User: The target is a HEPN domain-containing protein from Comamonadaceae.

Target sequence: MDDFRDAAKRHLDDAQLLFTHTPQRLANASHLFGLSAECSLKAIAKYLTHTAHFGGRNGHIPGLFSELKNVSPAMAGNAALAEKIVALEPQFAHWNVNQRYTPQDRFTTAKTTQECTGAHDAYRLMTNCLGGLA

Starting minibinder: SDIRARNNKLAAKLVAAMENGGAGAEELARELDAFEAEVDRSPEDKEELRRVGLLPRDLKDELARFRASQ

A model of the two together, with the target as the first chain:
């Protein structure tokens, strides 16, 4: 059984380790930051809708952002949450799951910095939405 | 935090500069120098960035490498 909260934390922590490594391990850090954000978003969607499916183009960024906007009414009834999700999208503008095959020299600190910030923001949004594990 | 958001905006400018052949790179270099100096004057801001690995120096070094490769 999928546990998106657990997976989001695991991917975030591993991405962070790779990102802060000397030298930075940017390709896999970027990959895992994106996967962590996907897991955070899926946890939110599952909590709100109880029926969301995440296959096909809607299972990965960028389609996942469109899917979250389309699972209104739950999202429409929470405008503050919807706005925060929309604010995450630009931080992954250059992220795609197929980048796991992209040569290492195509990855940059600047791109990965945006994804690092986005993944931490997504995780915080998810924990706030689900009430935290205190 | 505000300081992480400011670092993230500079990262976004760097992505755009590298995609556009270095357009605006001289001004961005000055922005990064000023930002790093500001962060260095604030131990709280520096630690906040360090905790998540968001070092202004890394962006500066990346811009320098990009410009040298042009």
């Amino acid at each position: 059984m999928d546990d998106f909260r657990d997976a989001a934390k695991r991917h975030l922590d591993d991405a962070q380790l790779l990102f802060t490594h000397t030298p930075q391990r940017l390709a896999n850090a970027s990959h895992l930051f994106g996967l962590s954000a996907e897991c955070s978003l899926k946890a939110i969607a599952k909590y709100l809708t109880h029926t969301a499916h995440f296959g096909g183009r809607n299972g990965h960024i960028p389609g996942l952002f469109s899917e979250l906007k389309n699972v209104s009414p739950a999202m429409a009834g929470n405008a503050a949450l919807a706005e925060k999700i929309v604010a995450l999208e630009p931080q992954f503008a250059h992220w795609n799951v197929n980048q796991r095959y992209t040569p290492q020299d195509r990855f940059t600190t600047a791109k990965t910095t945006q994804e690092c910030t986005g993944a931490h923001d997504a995780y915080r949004l998810m924990t706030n939405c689900l009430g935290g594990l205190a | 935090s505000d300081i992480r958001a400011r670092n993230n905006k500079l990262a976004a400018k760097l992505v755009a500069a590298m995609e556009n052949g270095g357009a605006g790179a001289e001004e961005l270099a000055r922005e990064l120098d000023a930002f790093e100096a500001e962060v260095d004057r604030s131990p709280e801001d520096k630690e906040e960035l360090r905790r998540v690995g968001l070092l202004p120096r890394d962006l500066k070094d990346e811009l320098a490498r990009f410009r040298a490769s042009q």

Model: All structures and binding effects here are predictions, so they may be mistaken.

User: What does Asp58→Asn do in the binder?

Model: Predicted binding is essentially unchanged. Either side chain, in helix 4, only grazes the target's Gln24 and Thr109, so the charge seems to matter little. Binder Asn8 gains a hydrogen bond to target Thr117, but the starting sequence remains the working design.

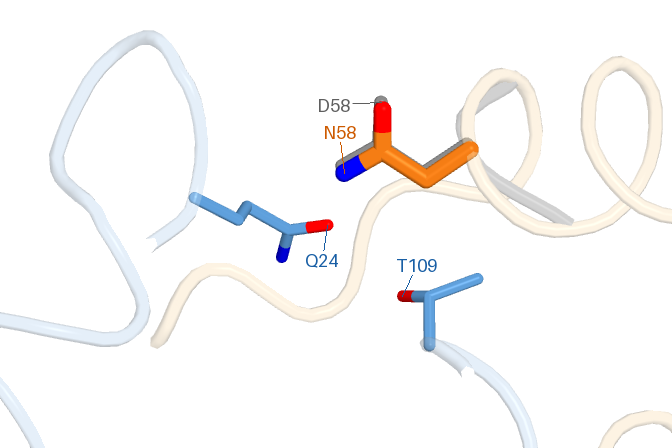
Asp58→Asn beside target Gln24 and Thr109, with the old side chain gray, the new one orange and target residues blue. Dashes in these pictures mark polar contacts in a single prediction; the text follows the consensus of the predictions, so the two can differ.

User: And Glu62→Trp?

Model: The variant underperforms badly in silico. Glu62, in helix 4, rests against target Thr108 and Thr109 and hydrogen-bonds to the backbone of Thr109 and Ala110. The variant cannot be placed reliably, plausibly because a bulky indole cannot replace a carboxylate that accepts backbone hydrogen bonds.

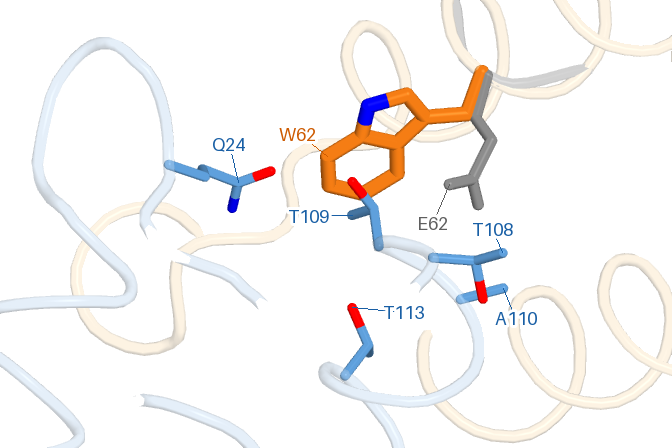
Glu62→Trp, overlaid on the working design's pose, near target Thr108, Thr109 and Ala110.

User: What about Glu19→Lys with Leu59→Tyr?

Model: Predicted affinity decreases sharply. Glu19 in helix 1 hydrogen-bonds to target His94, while Leu59 in helix 4 lies against target Thr109 and Ala110. No dependable complex emerges, and either the charge reversal or the larger ring could be responsible.

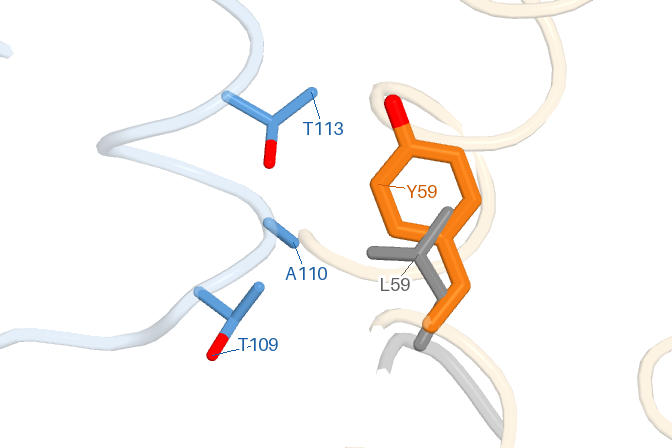
Leu59→Tyr with target Thr109, Ala110 and Thr113.

User: How does Leu59→Ala fare alone?

Model: Predicted binding is greatly reduced, and the binder's placement becomes uncertain. Alanine is probably too short to cover target Thr109 and Ala110, suggesting that leucine's nonpolar contact helps anchor helix 4.

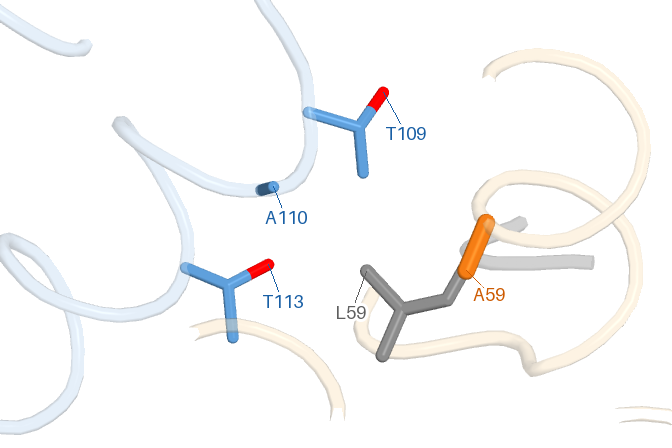
Leu59→Ala with target Thr109, Ala110 and Thr113.

User: And Val15→Ala with Leu59→Ile?

Model: The predicted effect is strongly negative. Val15 in helix 1 nestles against target His94, Ala110 and Lys111. Alanine would shrink that contact, while isoleucine changes the branching at position 59. The variant has no trustworthy structure, and the two effects cannot be separated.

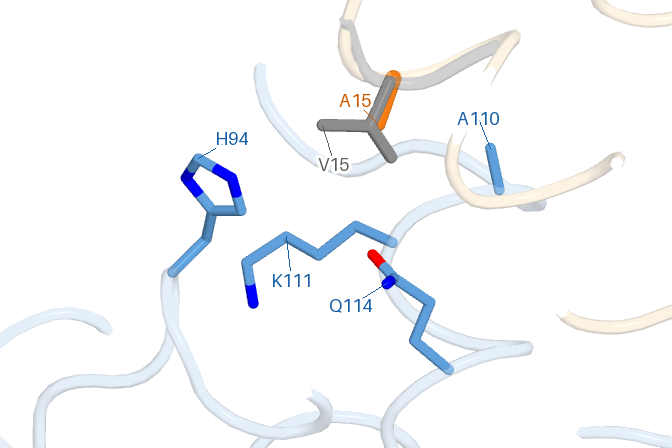
Val15→Ala, overlaid on the working design's pose, near target His94, Ala110 and Lys111.

User: What happens with Leu54→Gln?

Model: Predicted binding is improved, and this becomes the working design. Leucine, in a binder loop, touches target Phe19, Thr113 and Cys116. Glutamine gives up Phe19, keeps the others and hydrogen-bonds to target Thr117, as binder Asn8 now does too. An amide seems to suit this partly polar patch by pairing with the threonine hydroxyl.

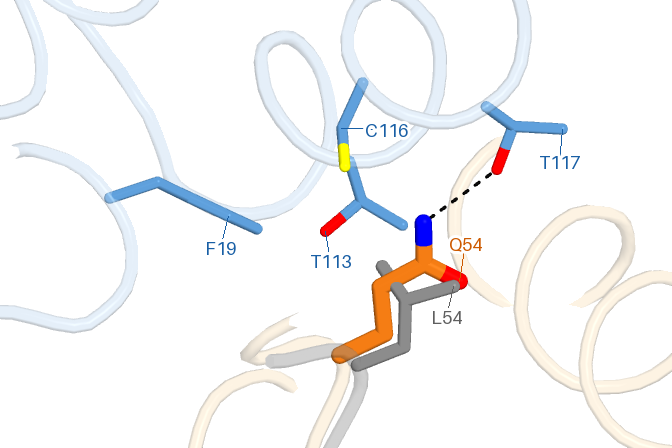
Leu54→Gln among target Phe19, Thr113, Cys116 and Thr117.

User: What about Arg4→Trp with Glu62→Ser?

Model: The pair is predicted to destabilize the complex severely, leaving no reliable arrangement. Arg4 in helix 1 sits near target Arg124. Serine is probably too short to make Glu62's bonds to the target backbone, though the tryptophan may also contribute.

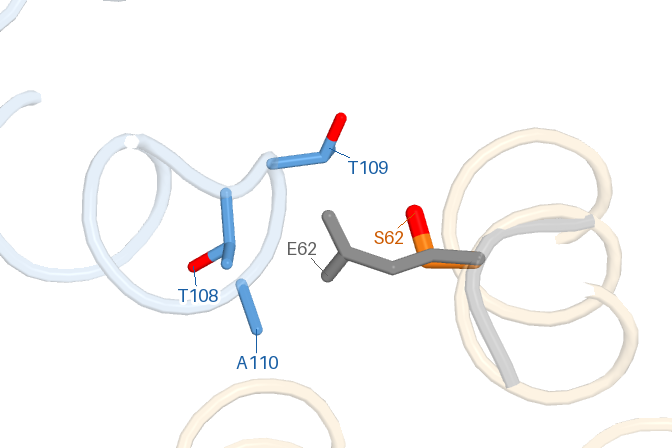
Glu62→Ser, overlaid on the working design's pose, near target Thr108, Thr109 and Ala110.

User: And Arg4→Met?

Model: This variant outperforms the working design in silico and replaces it. Arginine puts a positive charge near target Arg124, whereas neutral methionine makes no consistent target contact here. The benefit therefore probably comes from relieving repulsion.

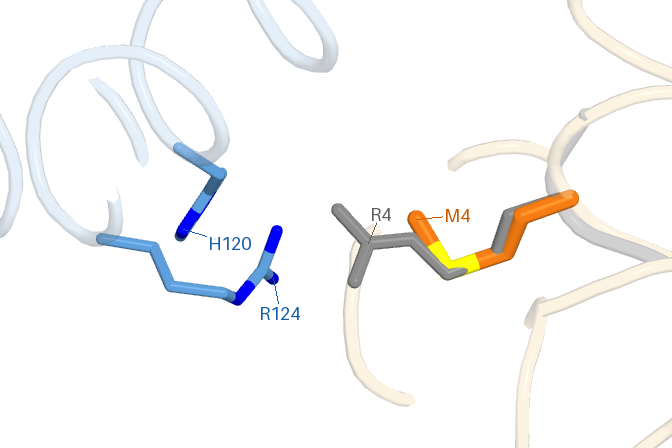
Arg4→Met near target His120 and Arg124.

User: How about Asn8→Leu with Glu62→Thr?

Model: Predicted affinity decreases steeply. Asn8 in helix 1 hydrogen-bonds to target Gln91 and Thr117, which leucine's side chain cannot do, and threonine lacks Glu62's reach and charge. The binding geometry is unresolved, and neither edit can be singled out.

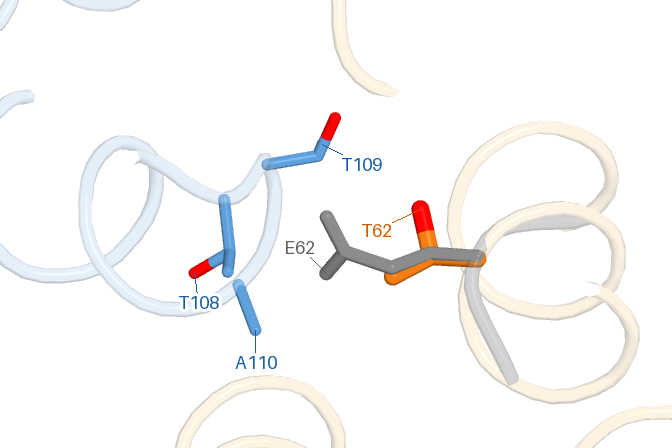
Glu62→Thr, overlaid on the working design's pose, near target Thr108, Thr109 and Ala110.

User: What do Val15→Thr and Gly53→Leu do together?

Model: They greatly reduce predicted binding, with no convincing fit. Threonine puts a hydroxyl into Val15's nonpolar contact. Loop residue Gly53 skims target Gln16, Phe19, Thr20 and Gln24, where leucine might crowd the surface or strain the loop. Either could explain the loss.

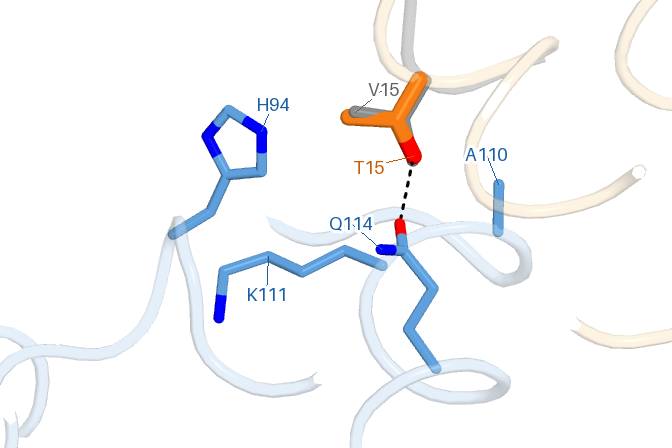
Val15→Thr with target His94, Ala110, Lys111 and Gln114.

User: And Asn8→Ser with Met18→Glu?

Model: Predicted affinity increases, and both helix 1 edits enter the working design. Serine still touches target Thr117 but loses the hydrogen bonds to it and Gln91. Glu18 only brushes target Thr108, which methionine leans on. Meanwhile, binder Ala12 gains contact with target Gln114. The helix may settle more snugly, but the contacts do not clearly explain the gain or show which edit earns it.

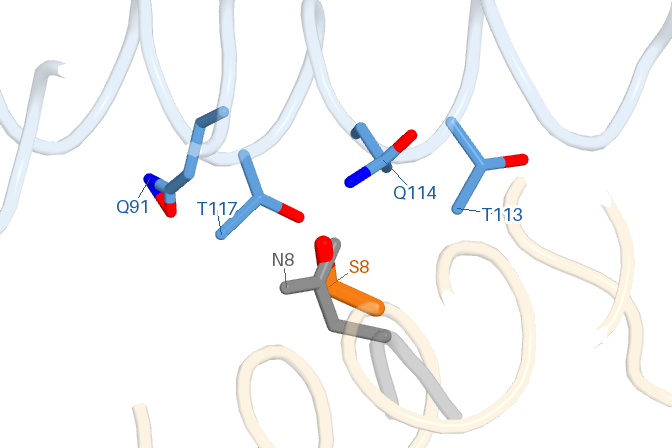
Asn8→Ser near target Gln91, Thr113, Gln114 and Thr117.

User: What about Ser8→Arg with Arg51→His?

Model: This variant underperforms by a wide margin in silico. Arg8 adds a hydrogen bond to target Thr117, while position 51 in helix 3 stays at the fringe of target Gln16 and Thr20. Binder Gly53, Gln54 and Asp58 gain contacts, but Ala12, Val15 and Gln54 lose theirs with target Gln114, Lys111 and Cys116, respectively. Together the edits may disturb the fit more than the new bonds can repay.

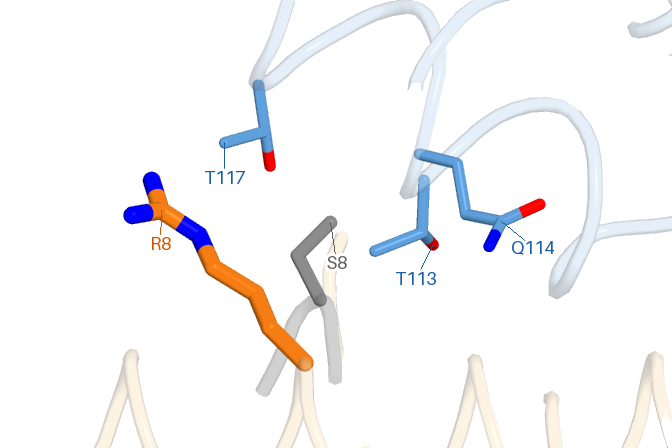
Ser8→Arg near target Thr113, Gln114 and Thr117.

User: And Asn7→His with Ala11→Lys?

Model: The predicted effect is very negative. In helix 1, Asn7 hardly reaches target Thr113, while Ala11 sits directly against target Ala110 and Thr113. No credible pose results. Lysine may not fit alanine's space, although the histidine could also matter.

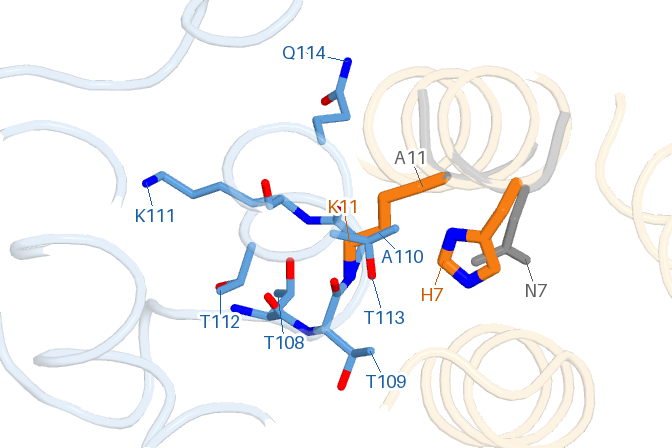
Ala11→Lys and Asn7→His, overlaid on the working design's pose, beside target Thr108 through Gln114.

User: What does Asn7→Leu do alone?

Model: Predicted binding is much reduced. Leucine makes fuller contact with target Thr113, and binder Met4 and Ser8 gain interactions with target Thr117. However, binder Ala12, Val15 and Gln54 lose contact with target Gln114, Lys111 and Thr113, respectively. The local gain appears to come at the expense of the wider fit.

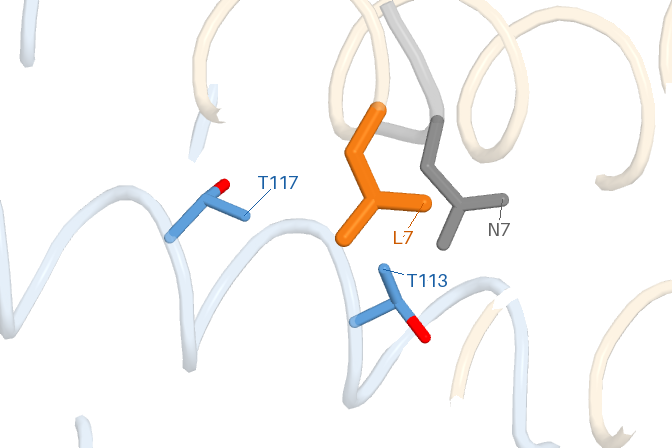
Asn7→Leu beside target Thr113 and Thr117.

User: How about Ala11→Leu?

Model: It is predicted to destabilize the complex greatly. The binder adopts a different pose, with Leu11 against target Thr117 and His120 instead of Ala110 and Thr113. The original site probably has no room for leucine.

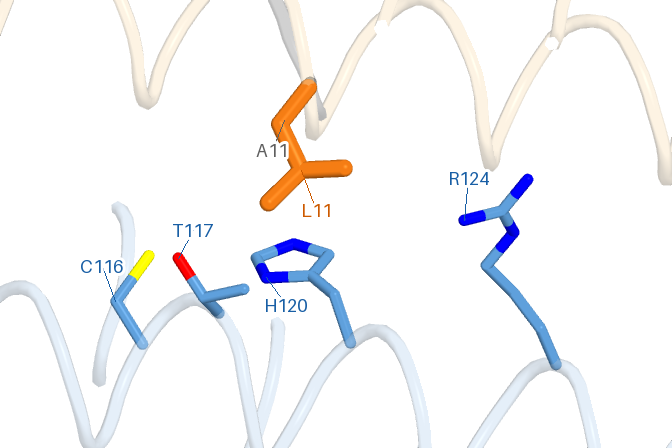
Ala11→Leu, with the old binder overlaid on the new pose, near target Cys116, Thr117, His120 and Arg124.

User: And Ala12→His?

Model: Predicted affinity decreases. At this helix 1 position, histidine trades alanine's close contact with target Gln114 for a hydrogen bond to it. That bond may not offset the cost of fitting a larger, polar ring.

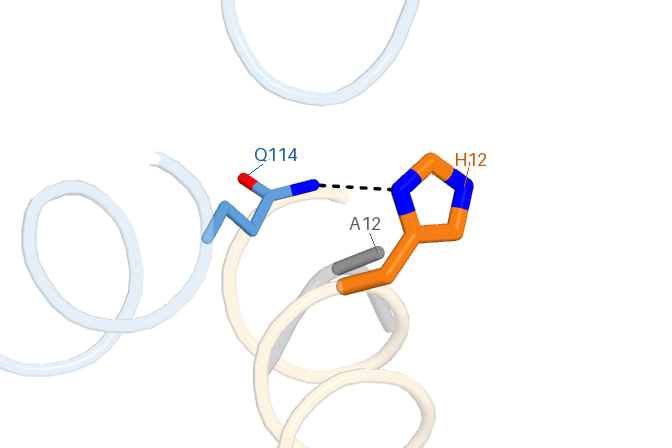
Ala12→His beside target Gln114.

User: What about Ala12→Met with Val52→Met?

Model: The variant underperforms in silico. Met12 still touches target Gln114. Met52, in helix 3, keeps valine's backbone hydrogen bond to target Gln16 and also reaches His120, while binder Glu19 adds packing against target His94. These contacts do not explain the decline.

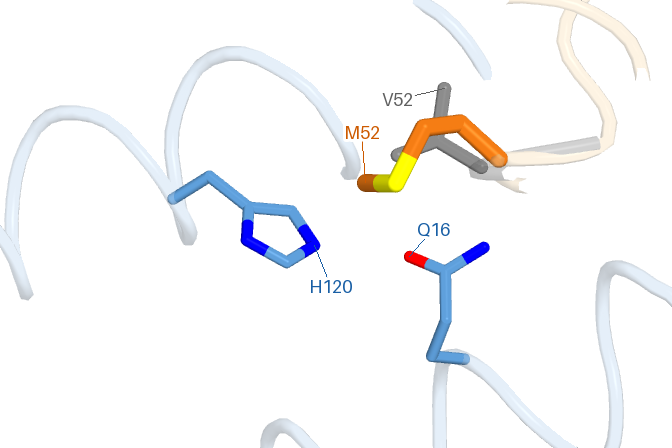
Val52→Met near target Gln16 and His120.

User: What happens with Ala11→Val?

Model: Predicted binding is sharply reduced, and the binder finds no well-defined position. Even valine seems too large against target Ala110 and Thr113, and its branching also suits a helix less well than alanine does.

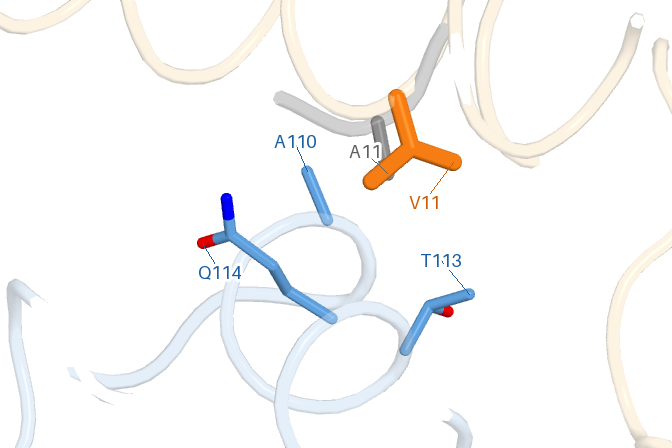
Ala11→Val with target Ala110, Thr113 and Gln114.

User: And Met4→His?

Model: The predicted effect is negative. In the current working design, Met4 lies against target His120, whereas histidine makes only glancing contact with target Thr117. A flexible, nonpolar chain may reach the His120 ring more easily.

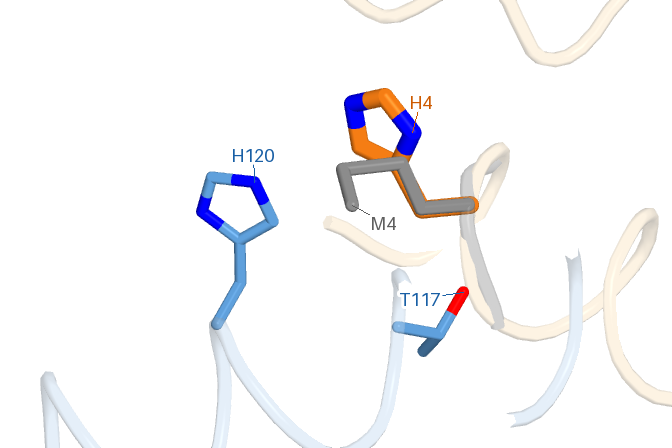
Met4→His near target Thr117 and His120.

User: Which design comes out best overall?

Model: The working design carrying Arg4→Met, Asn8→Ser, Met18→Glu and Leu54→Gln. It far outperforms the start in silico, and its interface is predicted with confidence.

Final sequence: SDIMARNSKLAAKLVAAEENGGAGAEELARELDAFEAEVDRSPEDKEELRRVGQLPRDLKDELARFRASQ

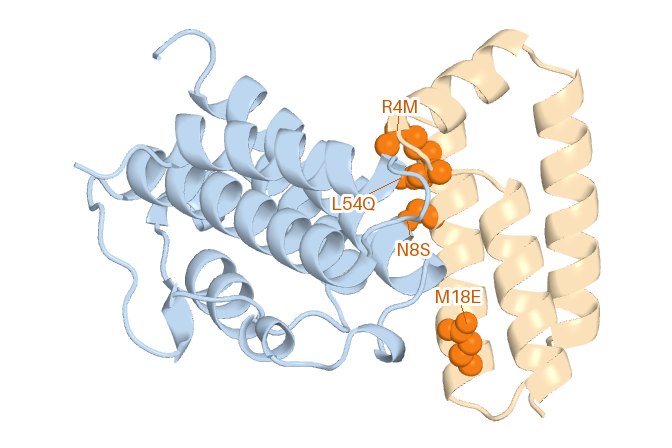
The final complex, with the target pale blue, the binder pale orange and side chains that differ from the start as orange spheres.

User: What does this target want from a binder?

Model: The predictions favor a close fit along the target's Thr108 to Thr117 stretch. Binder Ala11, Leu14, Val15 and Leu59 form a nonpolar cluster around target Ala110, and Glu62 bonds to the backbone there. Single edits support a tiny side chain at 11 and leucine over alanine at 59. Every variant replacing Glu62 or Val15 fares far worse, though most carry a second edit. Binder Glu19 and the Val52 backbone supply hydrogen bonds to target His94 and Gln16, whose worth no variant isolates.

Around that core, the predictions favor glutamine at binder position 54 to pair with target Thr117, neutral methionine at 4 near target His120 and Arg124, and alanine at 12. Ser8 and Glu18 are supported only as a pair. They argue against a positive charge near target Arg124, extra bulk at binder positions 11 and 12, and leucine at 7. An added contact or hydrogen bond is no sure gain when the surrounding fit suffers.